Engineer: The site on this target has a lone arginine, set in a strand among hydrophobic residues and glycine-containing loops. The protein is a DUF4314 domain-containing protein from Macrococcus, possibly just one domain of it.

The target sequence is: MMNMNRKRIEELKSEYPAGTFIVLNEMKGEPQMFSGLRGTVSKVDDLGQIHVNWENNSTLALNVDEDDFDVIGGVY

The starting nanobody is: QVQLVESGGGLVQAGGSLRLSCAASGNLSNVKVAGWYRQTPGSQRELVATISGRPFSSAGNTNYVDSVKGRFTISGDNAKNTVYLQMSSLKPEDTAVYYCNLLKRSAITGEFYDYWGQGTQVTVSS

The two are predicted to dock like this:
Amino acid sequence: MMNMNRKRIEELKSEYPAGTFIVLNEMKGEPQMFSGLRGTVSKVDDLGQIHVNWENNSTLALNVDEDDFDVIGGVY
Amino acid sequence: QVQLVESGGGLVQAGGSLRLSCAASGNLSNVKVAGWYRQTPGSQRELVATISGRPFSSAGNTNYVDSVKGRFTISGDNAKNTVYLQMSSLKPEDTAVYYCNLLKRSAITGEFYDYWGQGTQVTVSS
């Protein structure tokens, strides 16, 4: 059980390293968190939550199982 | 490759109005979000407004930061591939360089990319 949780958290840390740019599609129940809002990943914590510096200064973390978002690959 | 050209900035007295235009050209397939941002010297570029879903259409989903709600309107014109920011009841604190942004998905890599214009200066005098 502990190894399965740790393995998933390590996978998330690898998939969403600090500096990853993201765009939100939907965060249910949070009207200030609208579709198209951008953020930058600051870290994935040891509970598997993705901490984000959001453009609207929100401190809400992403939960990959509940929230809908996409990674931004770069800037032109 | 996408090019964005902002226009419509200038000097205006407090309480006045301006309309900013962002003309987009190049490959505009898979545009997810268009937006307006603004920046003052020494500060981070800040979000003003977005239009998503259908960003070059009046049917797009619009969102605004609290400081501009009721004063600014973002809209799109599909025939001209243009996004507008109608600004009214302007205040000195709205003074900034305004930047247009598009977020689009690459058909080649499947990743999203940001595209930015060069910006247009808006100066609101008291």
């Amino acid at each position: 059980m502990m190894n399965m949780n740790r393995k998933r958290i390590e996978e998330l840390k690898s998939e969403y390293p600090a500096g990853t740019f993201i765009v939100l599609n939907e965060m249910k129940g949070e009207p200030q968190m609208f579709s198209g809002l951008r953020g930058t990943v600051s870290k994935v914590d040891d509970l598997g939550q993705i901490h984000v510096n959001w453009e609207n200064n929100s401190t809400l973390a992403l939960n990959v199982d509940e929230d809908d978002f996409d990674v931004i690959g770069g800037v032109y | 490759q996408v090019q964005l050209v902002e226009s419509g900035g200038g000097l205006v007295q407090a309480g006045g109005s301006l309309r900013l235009s962002c003309a987009a050209s190049g490959n505009l397939s898979n545009v997810k979000v268009a937006g307006w941002y603004r920046q003052t010297p020494g500060s981070q570029r800040e979000l003003v407004a977005t239009i998503s879903g259908r960003p070059f259409s009046s049917a797009g989903n619009t969102n605004y930061v609290d400081s501009v709600k009721g004063r600014f309107t973002i809209s799109g014109d599909n025939a001209k591939n243009t996004v507008y920011l109608q600004m009214s009841s302007l205040k000195p604190e709205d003074t900034a360089v305004y930047y247009c942004n598009l977020l689009k998905r690459s058909a080649i890599t499947g990743e999203f990319y940001d595209y930015w214009g060069q910006g247009t200066q808006v100066t609101v005098s008291s």

Analyst: Numbering runs sequentially along each chain, with no antibody scheme. Every structure and change in binding here is computed, not measured. The starting nanobody has no reliable pose on the target. It is our reference until a mutation improves on it.

Engineer: The first round takes the binder's serine 52 to threonine, in CDR2, with no known contacts to go on. Stronger binder, weaker binder, or no change?

Analyst: Essentially no predicted change. The pose remains uncertain, so the added methyl group has no identifiable partner. Ser52 stays.

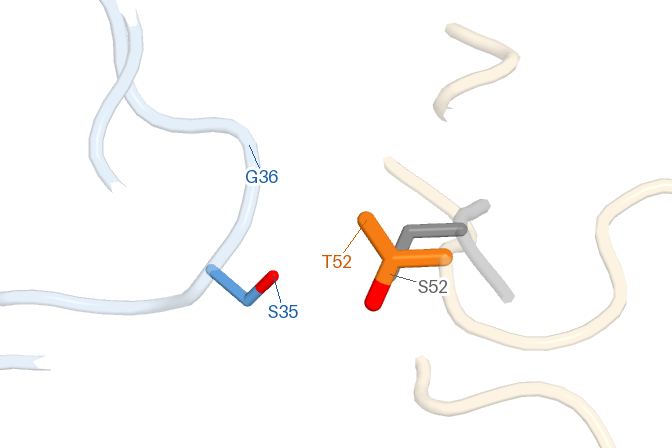
Serine 52 to threonine near target Ser35 and Gly36, with the old side chain gray, the new one orange and target residues blue. Here and below, any dashes link polar atoms that lie close in one sampled model; only those that persist from model to model count as bonds in the text.

Engineer: Next is aspartate 114 to tyrosine in CDR3, also without established contacts. Briefly, what happens to binding?

Analyst: The mutation is predicted to impair it. A negative charge gives way to a bulky ring, but with neither design placed reliably, contacts can't explain the loss. Asp114 stays.

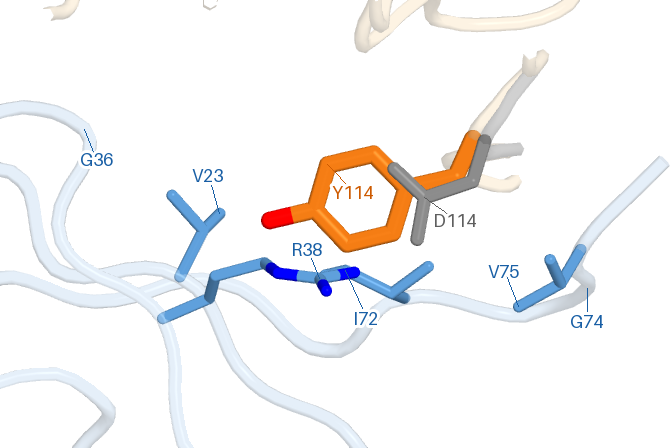
Aspartate 114 to tyrosine, with target Val23, Gly36, Arg38, Ile72, Gly74 and Val75.

Engineer: Does threonine 50 to valine in CDR2 raise, lower or preserve binding? Thr50 has no assigned partner either.

Analyst: It raises predicted binding. A credible pose emerges, with Val50 against the target's Phe34. Valine has nearly threonine's shape, with a methyl in place of the hydroxyl, which probably suits the aromatic ring better. The Val50 design becomes the reference.

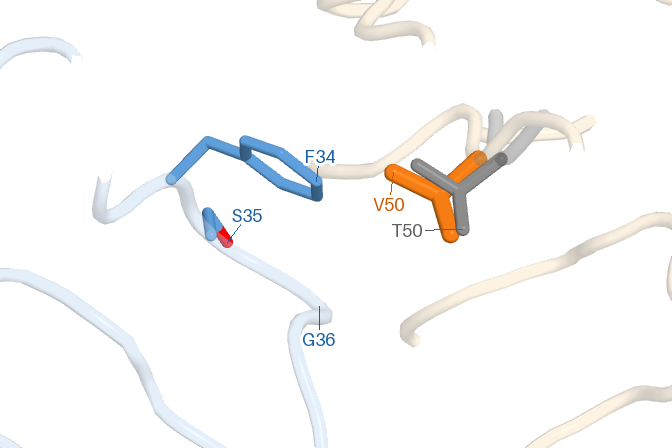
Threonine 50 to valine, with target Phe34, Ser35 and Gly36.

Engineer: In that pose, the binder's Ser52 rests against the target's Ser35. Where does serine 52 to isoleucine fall?

Analyst: Among the weaker binders, by a large predicted margin. The pose becomes unreliable again. Isoleucine is bulkier and has no hydroxyl, so it may be a poor neighbor for a small polar residue. We keep Ser52.

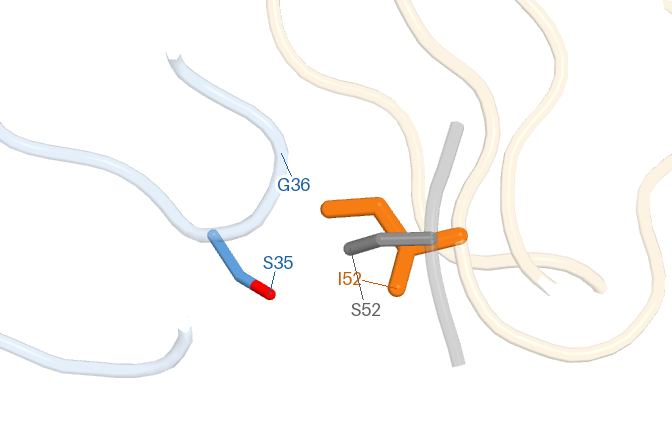
Serine 52 to isoleucine, with target Ser35 and Gly36.

Engineer: Phe112 in CDR3 lies against target Asp70 and Ile72, and its backbone hydrogen-bonds to that of Gly73. What is the effect of phenylalanine 112 to tyrosine?

Analyst: Practically none is predicted. Tyr112 makes the same contacts, so the ring seems to do the same job and the hydroxyl adds nothing evident. Phe112 remains.

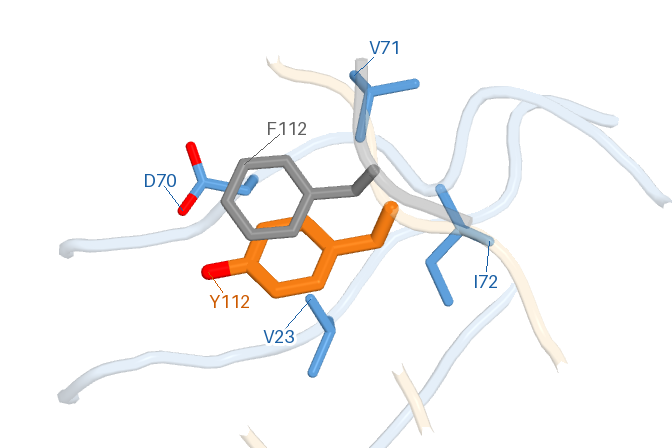
Phenylalanine 112 to tyrosine, with target Val23, Asp70, Val71 and Ile72.

Engineer: Back to the binder's Val50, on target Phe34. Which way does valine 50 to alanine move binding?

Analyst: It lowers it in the model. Alanine still reaches Phe34, but the pose shifts. The binder's Tyr37 loses its hydrogen bond to target Arg38, and its Leu103 comes off target Ile72. Valine's bulk probably holds the nanobody at an angle that allows those contacts, so it stays.

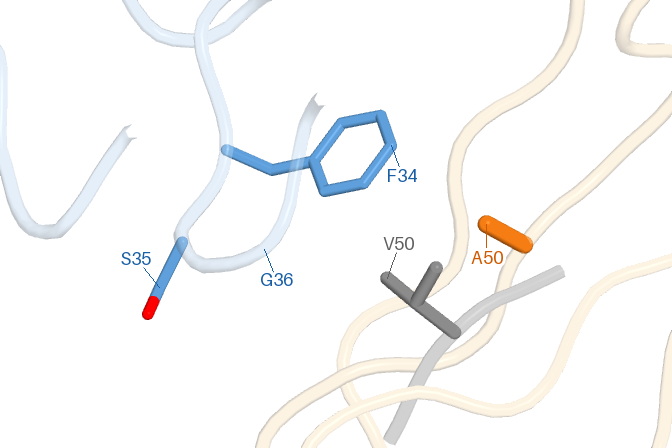
Valine 50 to alanine, with target Phe34, Ser35 and Gly36.

Engineer: And valine 50 to serine, at the same contact with Phe34? Stronger, weaker or unchanged?

Analyst: Weaker, by prediction, and no dependable pose survives. Alanine is nonpolar but small, threonine is branched but polar, and serine is both small and polar. The position appears to need bulk and a nonpolar surface together. Val50 is retained.

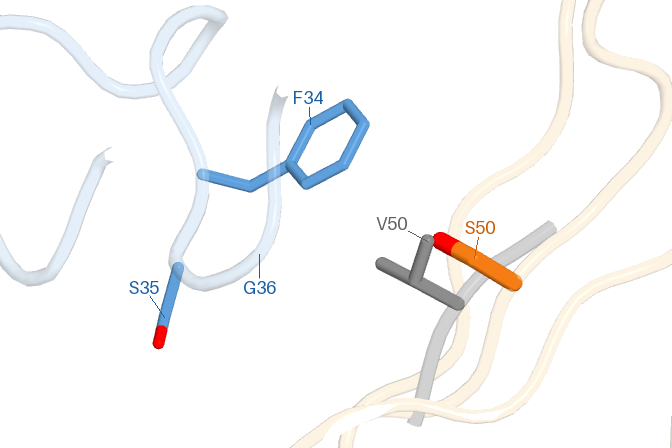
Valine 50 to serine, with target Phe34, Ser35 and Gly36.

Engineer: Leu103 in CDR3 sits against the target's Val23 and Ile72. In short, what does leucine 103 to aspartate do?

Analyst: It badly impairs predicted binding, and the model can no longer place the nanobody with confidence. The likely cause is that a carboxylate is costly to bury against hydrophobic side chains, even with target Arg38 nearby. Leu103 stays.

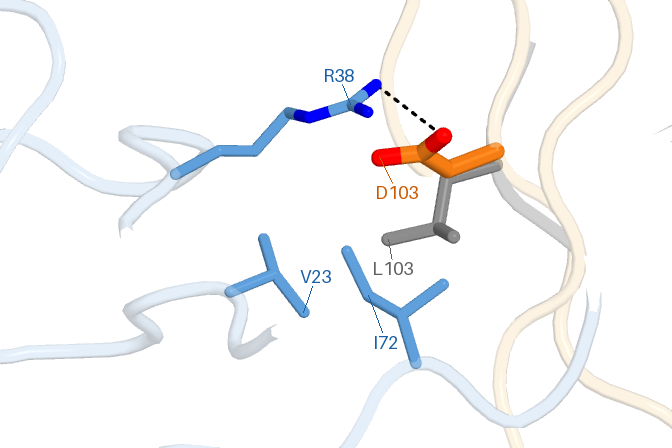
Leucine 103 to aspartate, with target Val23, Arg38 and Ile72.

Engineer: This round repeats serine 52 to threonine, now with Val50 present and Ser52 touching target Ser35. Is binding raised, lowered or preserved?

Analyst: Raised, the prediction says. Thr52 keeps that contact and adds a hydrogen bond to Ser35. Its methyl may help orient the hydroxyl, which isoleucine lacks altogether. The same mutation was neutral earlier, so the benefit seems to depend on Val50 settling the pose. The reference now carries Val50 and Thr52.

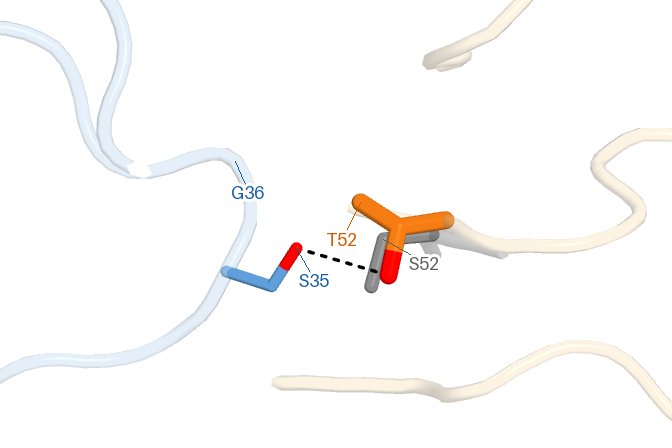
Serine 52 to threonine in the Val50 design, with target Ser35 and Gly36.

Engineer: The binder's Tyr115, in CDR3, leans on the target's Tyr76. How would you class tyrosine 115 to phenylalanine?

Analyst: As a weaker predicted binder. Phe115 still meets Tyr76, and the binder's Val50 even gains contact with target Gly36. These contacts don't account for the drop. Tyr115 stays.

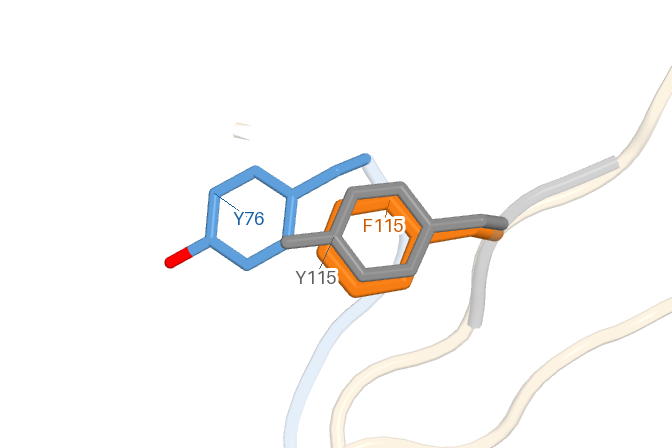
Tyrosine 115 to phenylalanine, with target Tyr76.

Engineer: What about tyrosine 115 to glutamate, starting from that same contact with Tyr76?

Analyst: No real effect on predicted binding. Glu115 has no lasting contact with the target. Elsewhere, the binder's Lys32 now touches target Val23, hydrogen-bonds to Asn25 and forms a salt bridge with Asp70, which may compensate. With phenylalanine worse and glutamate level, polarity could matter more here than the ring, though that is tentative. The reference keeps Tyr115.

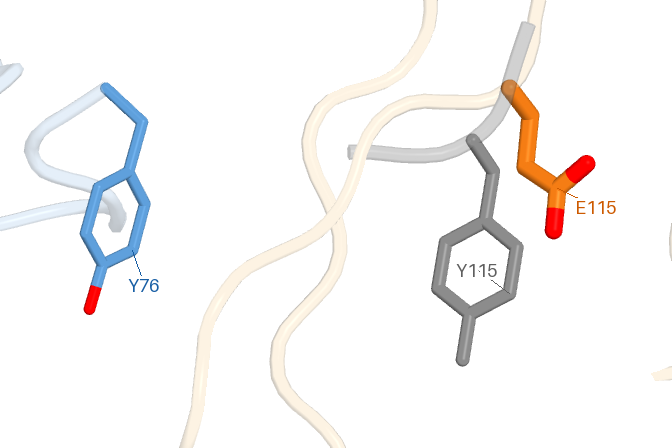
Tyrosine 115 to glutamate, with target Tyr76.

Engineer: Phe112 still covers target Asp70 and Ile72, with its backbone bonded to Gly73. Does phenylalanine 112 to serine raise, lower or preserve binding?

Analyst: It is expected to lower it. Ser112 makes backbone hydrogen bonds with target Val71 and Gly73, and the binder's Lys32 gains the salt bridge to Asp70, but the side-chain packing at 112 is gone. Those polar contacts apparently can't replace the ring. Phe112 stays.

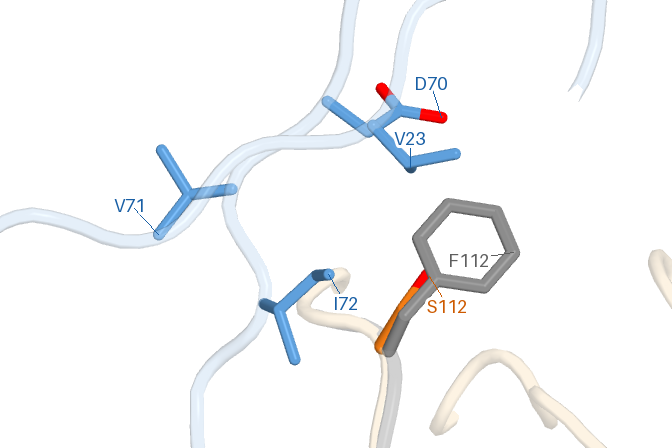
Phenylalanine 112 to serine, with target Val23, Asp70, Val71 and Ile72.

Engineer: The binder's Asp114 forms a salt bridge with target Arg38, touches Val75, and pairs backbone to backbone with Gly74 and Tyr76. Is aspartate 114 to leucine stronger, weaker or the same?

Analyst: Weaker in the prediction. Leu114 keeps the backbone bonds and the Val75 contact but loses the salt bridge. New packing of binder Tyr37 on target Arg38, and of Val50 on Gly36, doesn't make up for it. The charge is probably what counts, which also fits the earlier loss with tyrosine. Asp114 remains.

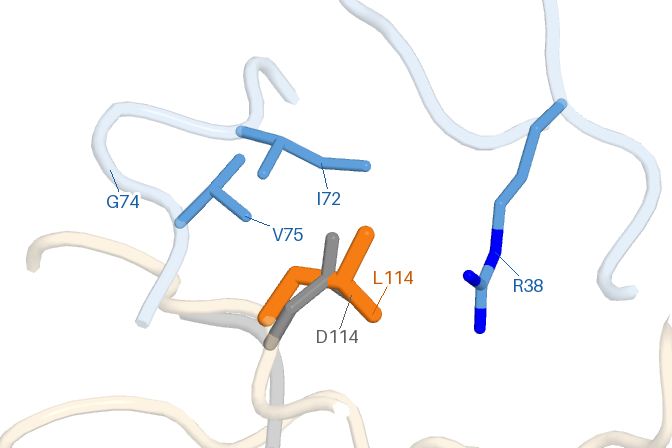
Aspartate 114 to leucine, with target Arg38, Ile72, Gly74 and Val75.

Engineer: In CDR1, the binder's Val33 contacts target Gly36. Briefly, valine 33 to leucine and binding?

Analyst: A predicted improvement. Leu33 itself only grazes target Val23, Gly36 and Arg38. Its neighbor Lys32, however, now lies against Val23, hydrogen-bonds to Asn25 and pairs with the charge of Asp70. The benefit may be indirect, with a modestly longer side chain repositioning the loop. Those lysine contacts also appeared with Glu115 without a net gain, so they may not be the whole story. Leu33 joins Val50 and Thr52 in the reference.

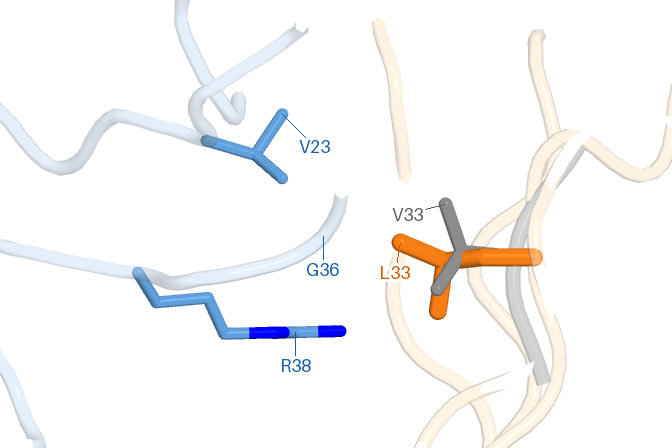
Valine 33 to leucine, with target Val23, Gly36 and Arg38.

Engineer: In this reference, Phe112 rests on target Asp70 and makes backbone bonds with Gly73 and Gly74. Which way does binding go with phenylalanine 112 to isoleucine?

Analyst: Down, according to the model. Ile112 keeps those contacts and adds Ile72. The binder's Leu103 reaches target Arg38 and its Arg105 forms a salt bridge with Asp70, while Lys32 slips off Val23. Extra contacts evidently don't guarantee a better design. Since serine also loses and tyrosine holds, a flat aromatic ring seems to matter beyond mere hydrophobicity. Phe112 stays.

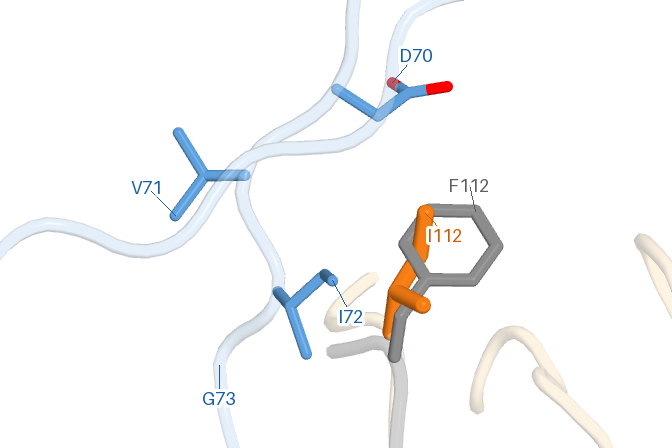
Phenylalanine 112 to isoleucine, with target Asp70, Val71, Ile72 and Gly73.

Engineer: From the same contacts, take phenylalanine 112 to tryptophan. Stronger, weaker or no change?

Analyst: About no change is predicted. Trp112 covers target Asp70 and Ile72 and hydrogen-bonds to the backbone of Val71, while the bonds to Gly73 and Gly74 disappear. The binder's Leu33 settles on target Gly36 and Leu103 on Arg38, but Lys32 leaves Val23. The exchange looks even, consistent with any of these aromatic rings serving here. Phe112 is kept.

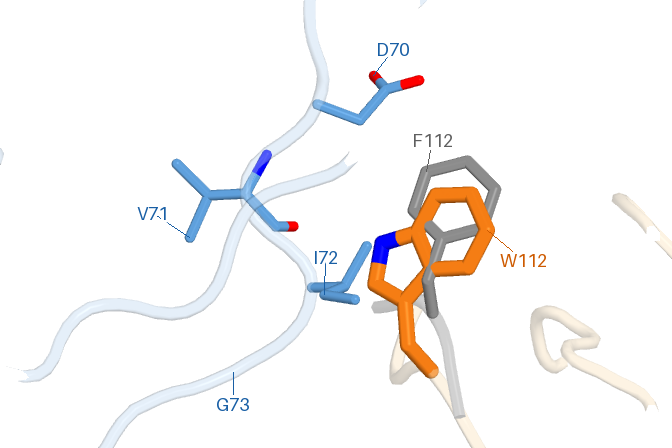
Phenylalanine 112 to tryptophan, with target Asp70, Val71, Ile72 and Gly73.

Engineer: The binder's Leu33 only brushes target Val23, Gly36 and Arg38. Does leucine 33 to tryptophan raise, lower or preserve binding?

Analyst: It lowers predicted binding sharply, leaving no trustworthy pose. The space that accepts valine or leucine is probably too tight for the large, rigid indole. Leu33 stays.

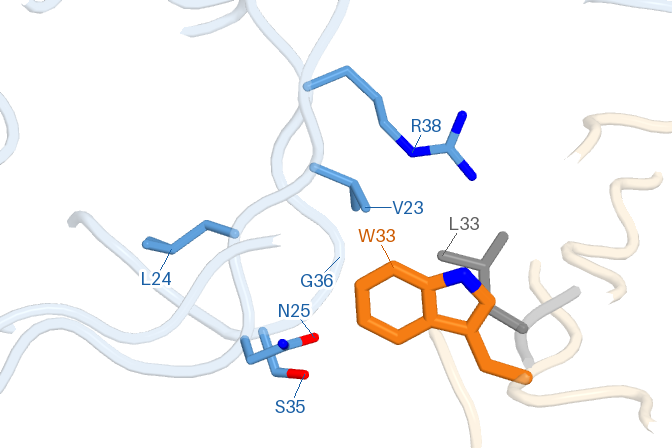
Leucine 33 to tryptophan, with target Val23, Leu24, Asn25, Ser35, Gly36 and Arg38.

Engineer: Which design comes out best overall?

Analyst: The one combining threonine 50 to valine, serine 52 to threonine and valine 33 to leucine. It is predicted to bind far better than the start, though confidence in its interface is only moderate.

Its sequence is: QVQLVESGGGLVQAGGSLRLSCAASGNLSNVKLAGWYRQTPGSQRELVAVITGRPFSSAGNTNYVDSVKGRFTISGDNAKNTVYLQMSSLKPEDTAVYYCNLLKRSAITGEFYDYWGQGTQVTVSS

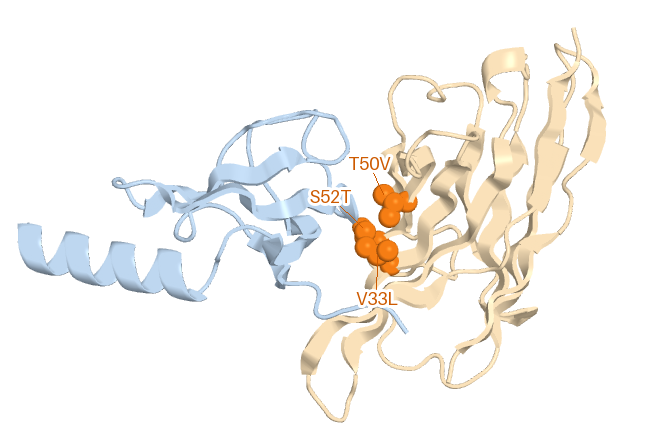
The whole final complex, with the target pale blue, the binder pale orange and side chains that differ from the start as orange spheres.

Engineer: So what does this target want from a binder?

Analyst: The predictions favor nonpolar side chains on its hydrophobic patches, with matched polar partners alongside. Target Phe34 takes a branched, nonpolar valine at binder position 50, supported by framework Leu47 and Asn63. Target Ser35 suits threonine at 52, and Val23 and Ile72 suit leucine at 103.

Target Arg38 favors the negative charge of Asp114, with hydrogen bonds from the binder's Tyr37 and Asn101. Binder Lys32 engages target Asn25 and Asp70, and does so with leucine beside it at 33. Binder residues 112 to 115 run along the target's Gly73 to Tyr76, joined by backbone hydrogen bonds and by packing from Tyr113 and Tyr115. Position 112 prefers an aromatic ring.

The predictions argue against small or polar residues at 50, isoleucine at 52, aspartate at 103, nonaromatic residues at 112, losing the charge at 114, phenylalanine at 115 and tryptophan's bulk at 33.